Client: The target is ribosome-binding factor A from the Bacteroidota/Chlorobiota group: MSIRTERIAGEIMKALAAPLKRIAEELSAGFITVTEVRVSPDLQTARIYISVFGGRVTPTDVLAHIEEEEAGRLRAQVARSIQLRYAPQLRFYVDDSLDRAQRINALLDSVRPADEAEQGEGGATGEDDA

The starting nanobody, numbered sequentially like the target, is: QVQLVESGGGLVQAGDSLRLSCAASGLTSSILFMGWFRQAPGREREFVASISWDGDTSYGTDSVKGRFAISRDNAKNTMYLQMNSLKPEDTAVYYCAAGVRISASRNRYYWGQGTQVTVSS

In silico complex, binder last:
């Protein structure tokens, strides 16, 4: 909430762009992007919300890979990029913001000509006509 | 309120080319990236290509690389997807997406309505 924590959160968001792109390519995870960063007031933790969309692995699998294989490397990269005395611990969470935005557009698109099916495009979450 | 409008879709023959456009309007903040996703009937929406604010590009699969090229005209806030050597398996609705910075620590994402690309053999 402070100007300082907000600025640090923005710098973390920038620092994570390249490594998350590499991870997406390595895992065939499609597109990974950071939707929000929340830095604790004491600067010891940073909550990183990521959206994963359009690839062959689930967001949960991506999260598990990051926590098991990438967390230390990502923390080191963040520490170097933003010159903090103590790098915050990075905690990663899945955010469905891209999926929610898709659902809103599909609802709006439901007033279009009938050559599109009722539930439309079928979201990434497996919308079935039943 | 941000709006993305796709255009350039249509019906073509295998081997043809198409150029998709996505125009962004209603921007109050900087665009961080724009991208294309596609969805064939009965399939999940898949990542095709993206371009960041600094021009860095990414492609979803090897079959797209070398045939498709993403580009952006920053002055027009418009992204393009040049699709060459089209194949029937490229048939899908193509959706534009954009990430917009809404604060120092948060992004918001928007989708276009989609444009149909149909490639007949």
């Amino acid at each position: 909430m402070s100007i300082r924590t907000e600025r640090i959160a923005g710098e973390i968001m920038k620092a994570l762009a390249a490594p998350l792109k590499r991870i997406a390519e390595e895992l065939s995870a499609g597109f990974i992007t950071v939707t929000e960063v929340r830095v604790s007031p004491d600067l010891q933790t940073a909550r990183i919300y990521i959206s994963v969309f359009g690839g062959r692995v689930t967001p949960t699998d991506v999260l598990a890979h990051i926590e098991e294989e990438e967390a230390g490397r990502l923390r080191a990269q963040v520490a170097r990029s933003i010159q903090l005395r103590y790098a915050p611990q990075l905690r990663f969470y899945v955010d469905d913001s891209l999926d929610r935005a898709q659902r809103i557009n599909a609802l709006l698109d439901s007033v279009r000509p009938a050559d599109e099916a009722e539930q439309g495009e079928g979201g990434a979450t497996g919308e079935d006509d039943a | 309120q941000v709006q993305l409008v796709e255009s350039g879709g249509g019906l073509v023959q295998a081997g043809d080319s198409l150029r998709l456009s996505c125009a962004a309007s209603g921007l109050t903040s900087s665009i961080l990236f724009m991208g294309w996703f596609r969805q064939a009937p009965g399939r999940e929406r898949e990542f095709v290509a993206s371009i960041s604010w600094d021009g860095d590009t990414s492609y979803g699969t090897d079959s797209v690389k070398g045939r498709f090229a993403i580009s952006r005209d920053n002055a027009k806030n418009t992204m393009y997807l040049q699709m060459n050597s089209l194949k029937p398996e490229d048939t899908a609705v193509y959706y534009c997406a954009a990430g917009v910075r809404i604060s120092a620590s948060r992004n918001r994402y928007y989708w276009g309505q989609g444009t149909q690309v149909t490639v007949s053999s």

Consultant: All structures and binding effects here are computed, not measured.

Client: What does F33→L/S105→I do? In the nanobody, CDR1's F33 rests against target F31, and CDR3's S105 makes a backbone hydrogen bond with target V37.

Consultant: This variant is predicted to bind much more weakly. No reliable pose emerges, so neither substitution can be singled out.

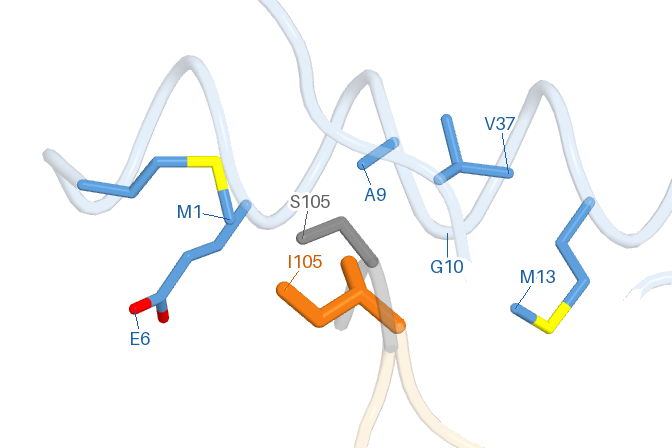
S105→I near target E6, A9 and V37, with the old side chain gray, the new one orange and target residues blue. The close-ups each come from a single predicted structure, whose polar contacts are dashed; the text goes by what most predictions agree on, which may be fewer bonds.

Client: And S58→I/S105→Y? CDR2's S58 only grazes target K21 and E25, while S105 pairs with V37.

Consultant: The modelled interface deteriorates. I58 meets target K21, and Y105 keeps the backbone bond while reaching M1, E6 and A9. These added contacts don't explain the decline.

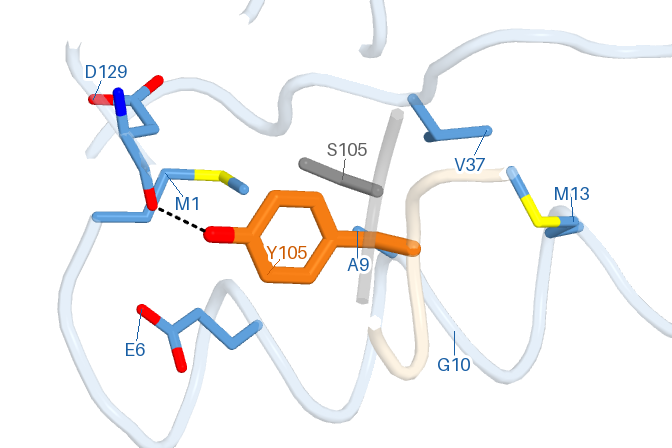
S105→Y beside target M1, E6, A9 and V37.

Client: What about F33→L/S58→A, changing the partner of target F31 and that loosely touching serine?

Consultant: It is expected to be a much weaker binder, with no dependable pose. Both variants containing L33 fare this way, hinting that target F31 prefers an aromatic neighbor, though neither isolates the substitution.

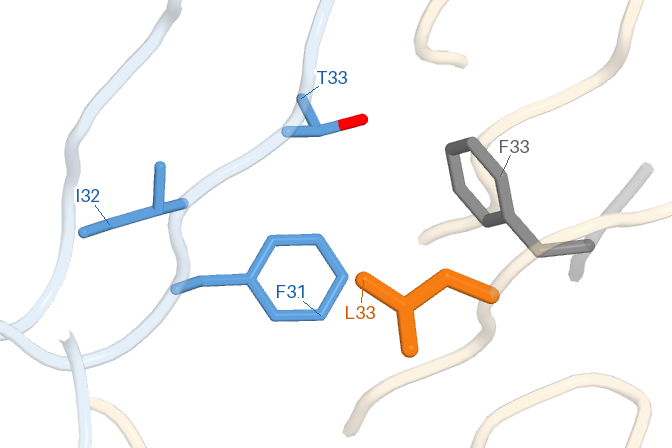
F33→L beside target F31, I32 and T33.

Client: Next is T57→H/N107→D. CDR2's T57 has a backbone hydrogen bond to target K21; CDR3's N107 bonds to the backbones of target V34 and T35.

Consultant: The modelled interface deteriorates sharply, and the nanobody has no clear placement. Aspartate lacks asparagine's hydrogen-bond donor, which may matter, but H57 could equally be responsible.

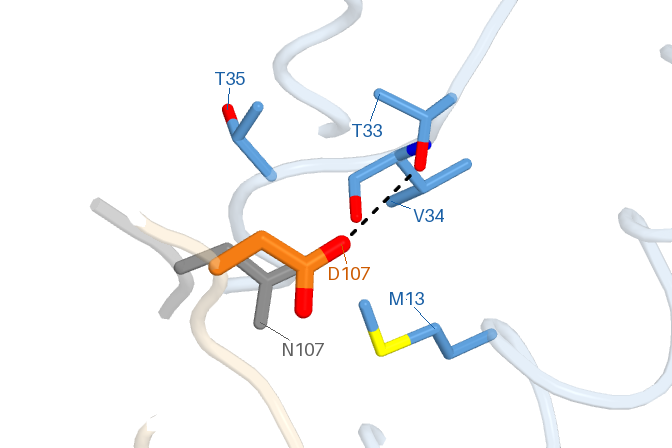
N107→D near target T33, V34 and T35.

Client: How about R101→D/A104→P in CDR3? R101 sits near the like charge of target K14, and A104 touches target E6.

Consultant: This is predicted to bind more tightly and becomes the current lead. The pose shifts: D101 has no lasting contact, P104 stays against E6, and S105 gains target A9. Relieved repulsion or a stiffer loop could each contribute.

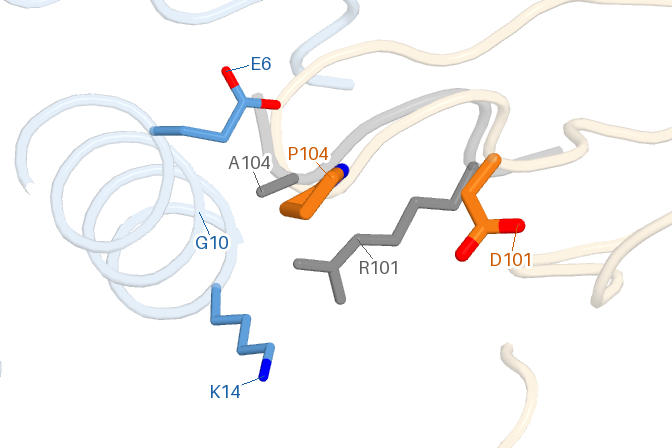
A104→P and R101→D with target E6, G10 and K14.

Client: On that lead, what of R106→Y/Y109→E? In CDR3, R106 lies against target E36, and Y109 against target T33, T35 and L98.

Consultant: Expect a much weaker binder. Y106 still meets E36, but E109 contacts only target F53. Losing the ring's broad packing, or the positive charge beside E36, may be costly in this setting.

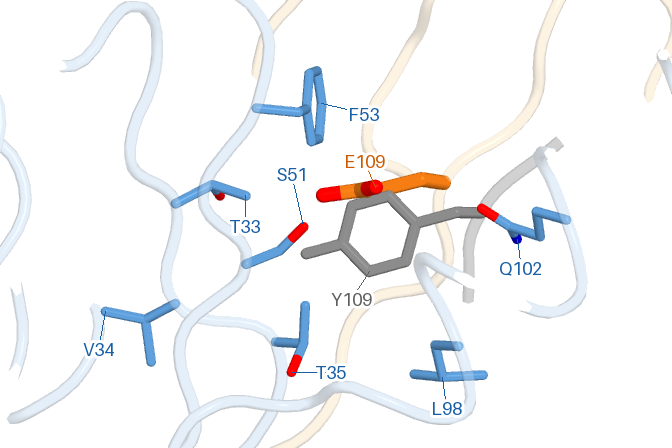
Y109→E among target T33, T35, F53 and L98.

Client: And F33→W/R106→Y/Y109→E, the same pair plus a change to the phenylalanine against target F31?

Consultant: The modelled interface improves over the current lead, so all three carry forward. In a shifted pose, W33 packs against target F31 and T33 and hydrogen-bonds to T33. Y106 stays on E36, while E109 only skims T35 and S51. Binder L32 gains target M13, though N107 loses its bond to V34. Only W33 distinguishes this from the previous variant, so it earns the credit here, probably through its larger ring and hydrogen-bond donor.

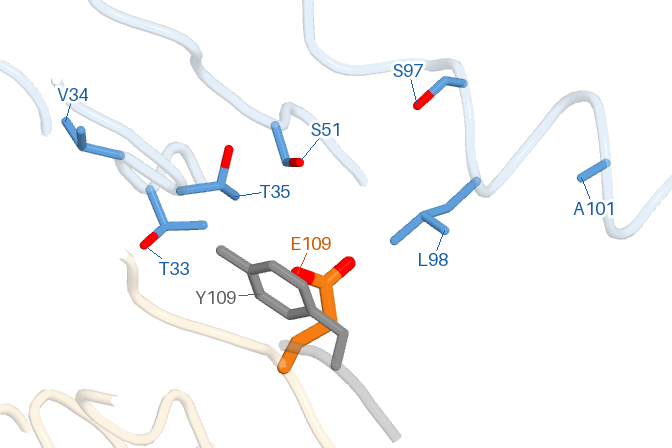
Y109→E near target T33, T35, S51 and L98.

Client: What follows from S103→H/Y106→W/R108→G in CDR3? S103 brushes target E6, Y106 touches E36, and R108 touches D129.

Consultant: It is predicted to bind far more weakly, without a trustworthy pose. Two bulkier residues and a flexible glycine might disturb the loop, but their effects can't be separated.

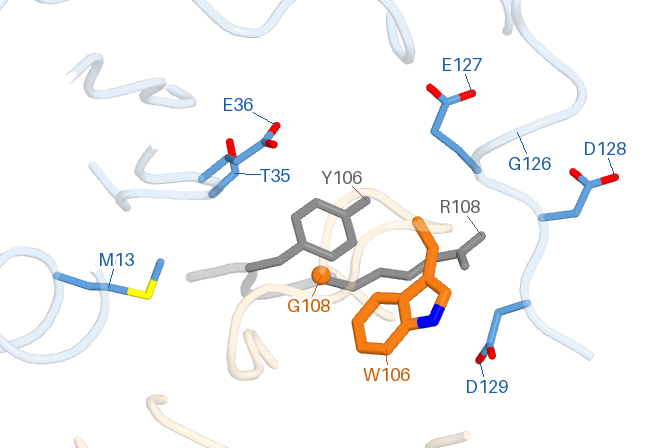
Y106→W and R108→G, overlaid on the earlier design's pose, near target E36 and D129.

Client: And S50→E/T57→R/Y110→N? CDR2's S50 contacts target F31, T57 bonds to K21, and CDR3's Y110 hardly reaches D129.

Consultant: The modelled interface deteriorates greatly, leaving no convincing pose. Glutamate beside the hydrophobic target F31 and arginine near the positive K21 are both plausible liabilities.

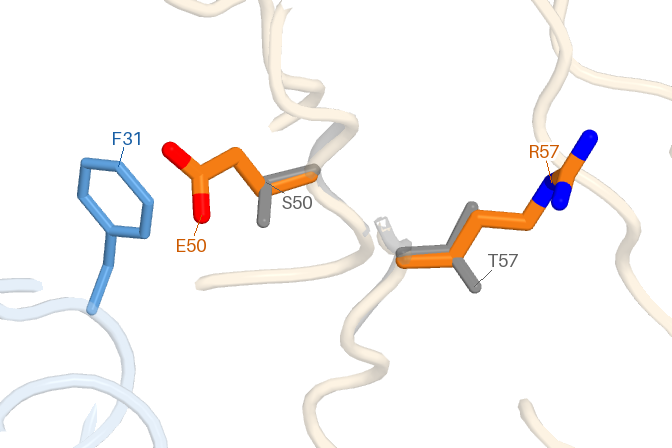
S50→E and T57→R, overlaid on the earlier design's pose, with target F31.

Client: What about L32→V/D101→R? CDR1's L32 leans on target M13, which D101 just grazes.

Consultant: This is expected to be a stronger binder and becomes the current lead. Neither new residue holds a steady contact. The pose shifts, with E109 packing against target T35 and hydrogen-bonding to S51, while S58 loses K21 and E25. The benefit seems indirect, and arginine's return casts doubt on charge relief as the reason for the earlier gain.

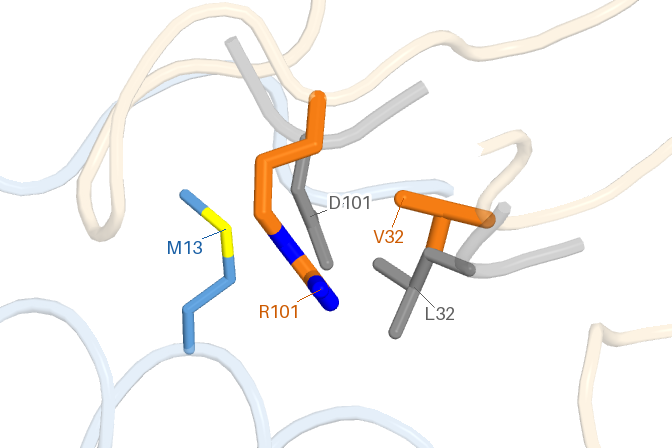
L32→V and D101→R with target M13.

Client: Next, W33→Q/T57→I/E109→R. W33 engages target F31 and T33, T57 bonds to K21, and E109 contacts T35, F53 and S51.

Consultant: Predicted binding is much weaker. Q33 keeps F31 but loses T33, and I57 scarcely reaches K21. R109 bonds to target T33 and S51 and touches L98, evidently without compensating. Losing the aromatic ring is a likely contributor.

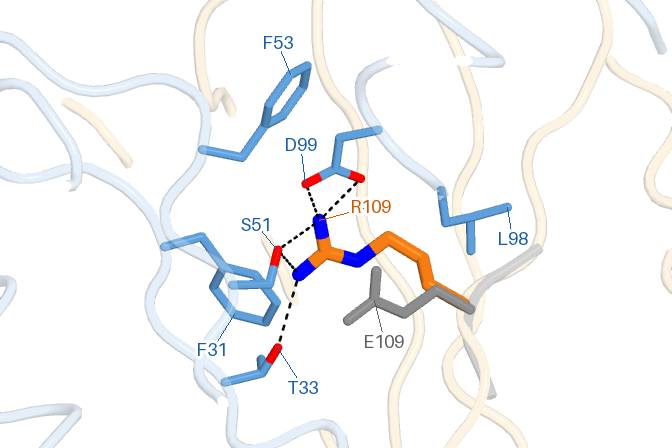
E109→R, with the old binder overlaid on the new pose, near target T33, S51 and L98.

Client: How does T57→V/P104→A/S105→K fare? T57 bonds to target K21, P104 rests on E6, and S105 hydrogen-bonds to E6 and V37.

Consultant: The modelled interface deteriorates. V57 and K105 keep their backbone bonds, but A104 makes only glancing contacts, and positions 103 and 105 both lose their hydrogen bonds to target E6. That loosening may explain it.

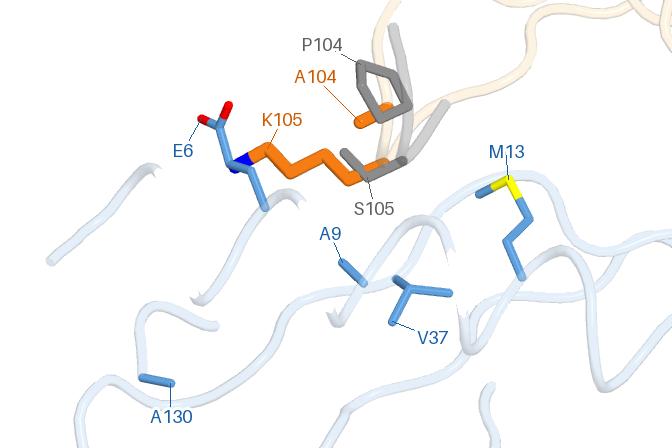
S105→K and P104→A near target E6, A9, M13 and V37.

Client: And D56→L/S103→A/Y106→H? CDR2's D56 forms a salt bridge with target K21, S103 hydrogen-bonds to E6, and Y106 lies on E36.

Consultant: It is expected to be a weaker binder. H106 keeps E36, but L56 merely packs against K21, and neither A103 nor S105 bonds to E6. The lost polar pairings are the likely cost.

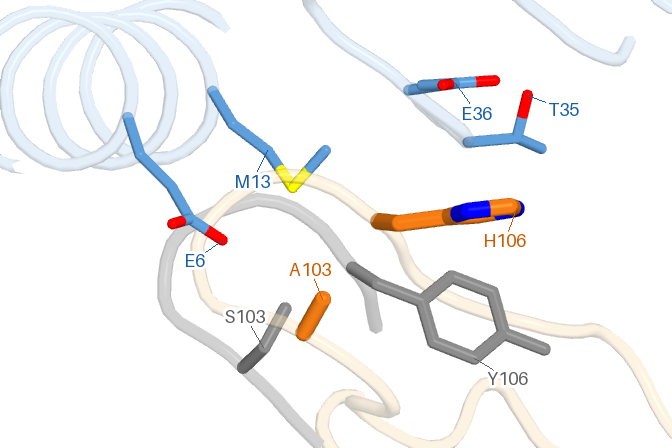
Y106→H and S103→A with target E6, T35 and E36.

Client: What of W33→F/E109→R? The tryptophan holds target F31 and T33; the glutamate meets T35, F53 and S51.

Consultant: This is predicted to bind more weakly. In a shifted pose, binder F33 retains both packing partners but lacks the hydrogen bond. R109 keeps S51 and forms a salt bridge with target D128, leaving T35 and F53. Either loss could matter.

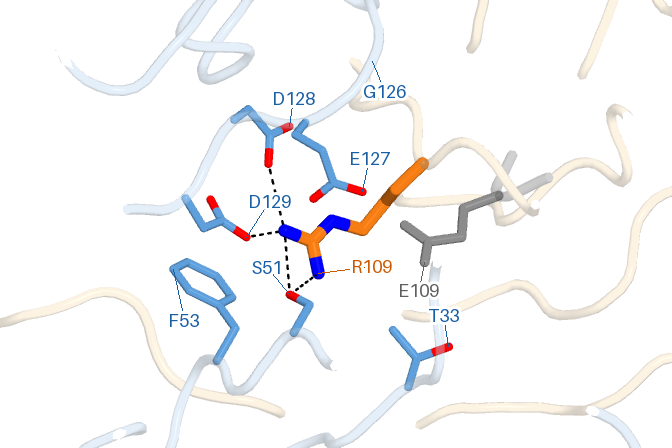
E109→R among target S51, F53 and D128.

Client: And S103→P/S105→R/E109→D? Both serines bond to target E6, S105 also to V37, and E109 spans T35, S51 and F53.

Consultant: The modelled interface deteriorates markedly as the pose moves. R105 keeps V37 and makes a salt bridge with E6, but P103 has no stable contact and D109 retains only F53. Aspartate may be too short, and proline may distort the loop.

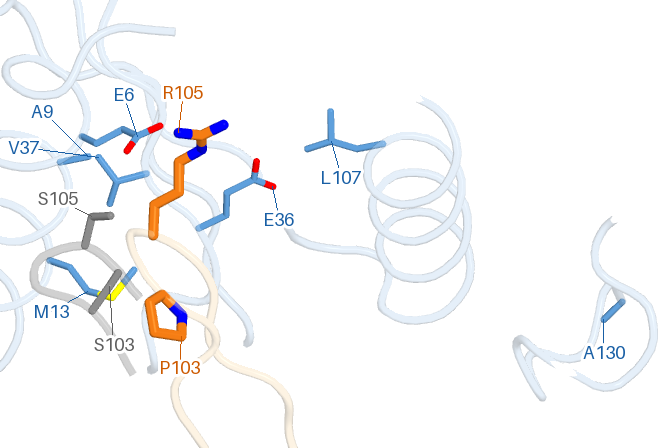
S105→R and S103→P near target E6, E36 and V37.

Client: What about Y106→H/N107→Q? Y106 touches target E36, and N107 pairs with T35 through the backbone.

Consultant: Predicted binding is essentially unchanged, so the current lead stays. H106 keeps E36. Q107 keeps the backbone bond, packs against T35 and hydrogen-bonds to target T33, while E109 loses T35 and S51. The gains and losses may cancel.

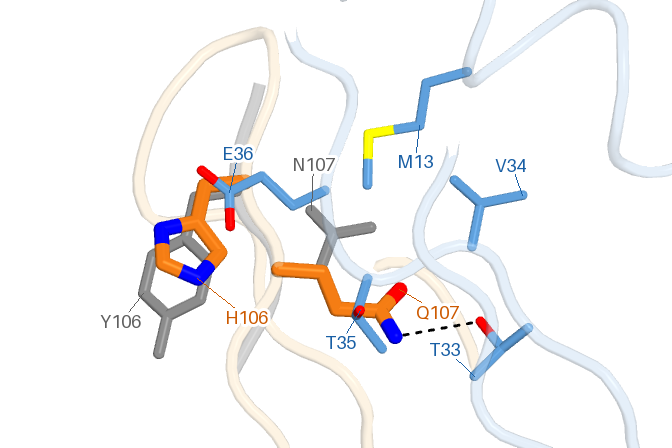
N107→Q and Y106→H, with the old binder overlaid on the new pose, near target T33, T35 and E36.

Client: Which design comes out best?

Consultant: The lead carrying L32→V/F33→W/A104→P/R106→Y/Y109→E, with R101 restored. It has a confidently modelled interface and is predicted to bind far more tightly than the start: QVQLVESGGGLVQAGDSLRLSCAASGLTSSIVWMGWFRQAPGREREFVASISWDGDTSYGTDSVKGRFAISRDNAKNTMYLQMNSLKPEDTAVYYCAAGVRISPSYNREYWGQGTQVTVSS

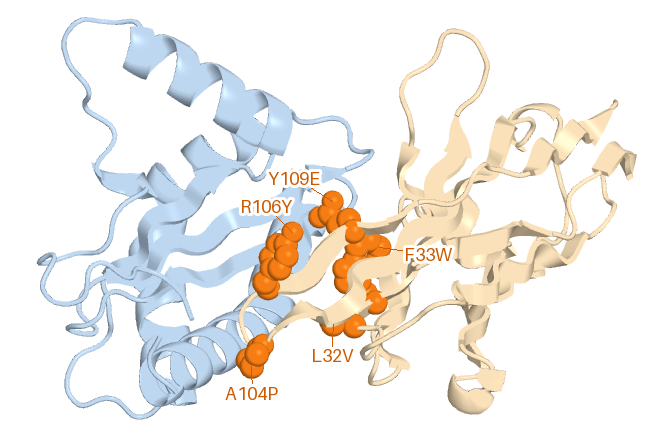
The final complex, with the target pale blue, the binder pale orange and side chains differing from the start as orange spheres.

Client: So what does this target want from a binder?

Consultant: The predictions favor aromatic cover for target F31 and F53, supplied by binder W33, framework F37, F47 and W111. Tryptophan at 33, which also bonds to target T33, has the clearest support.

They also favor CDR3 backbone pairing, from 105 to target V37 and 107 to T35, with serines at 103 and 105 and proline at 104 facing target E6. Binder D56 and T57 hold target K21. Glutamate at 109 reaches target S51, but appears in a lead only alongside W33. Histidine at 106 with glutamine at 107 seems tolerated.

The predictions disfavor variants with nonaromatic residues at 33, bulky residues at 105, or lost polar bonds to target E6 and K21. Those substitutions came in combinations, so individual blame remains uncertain.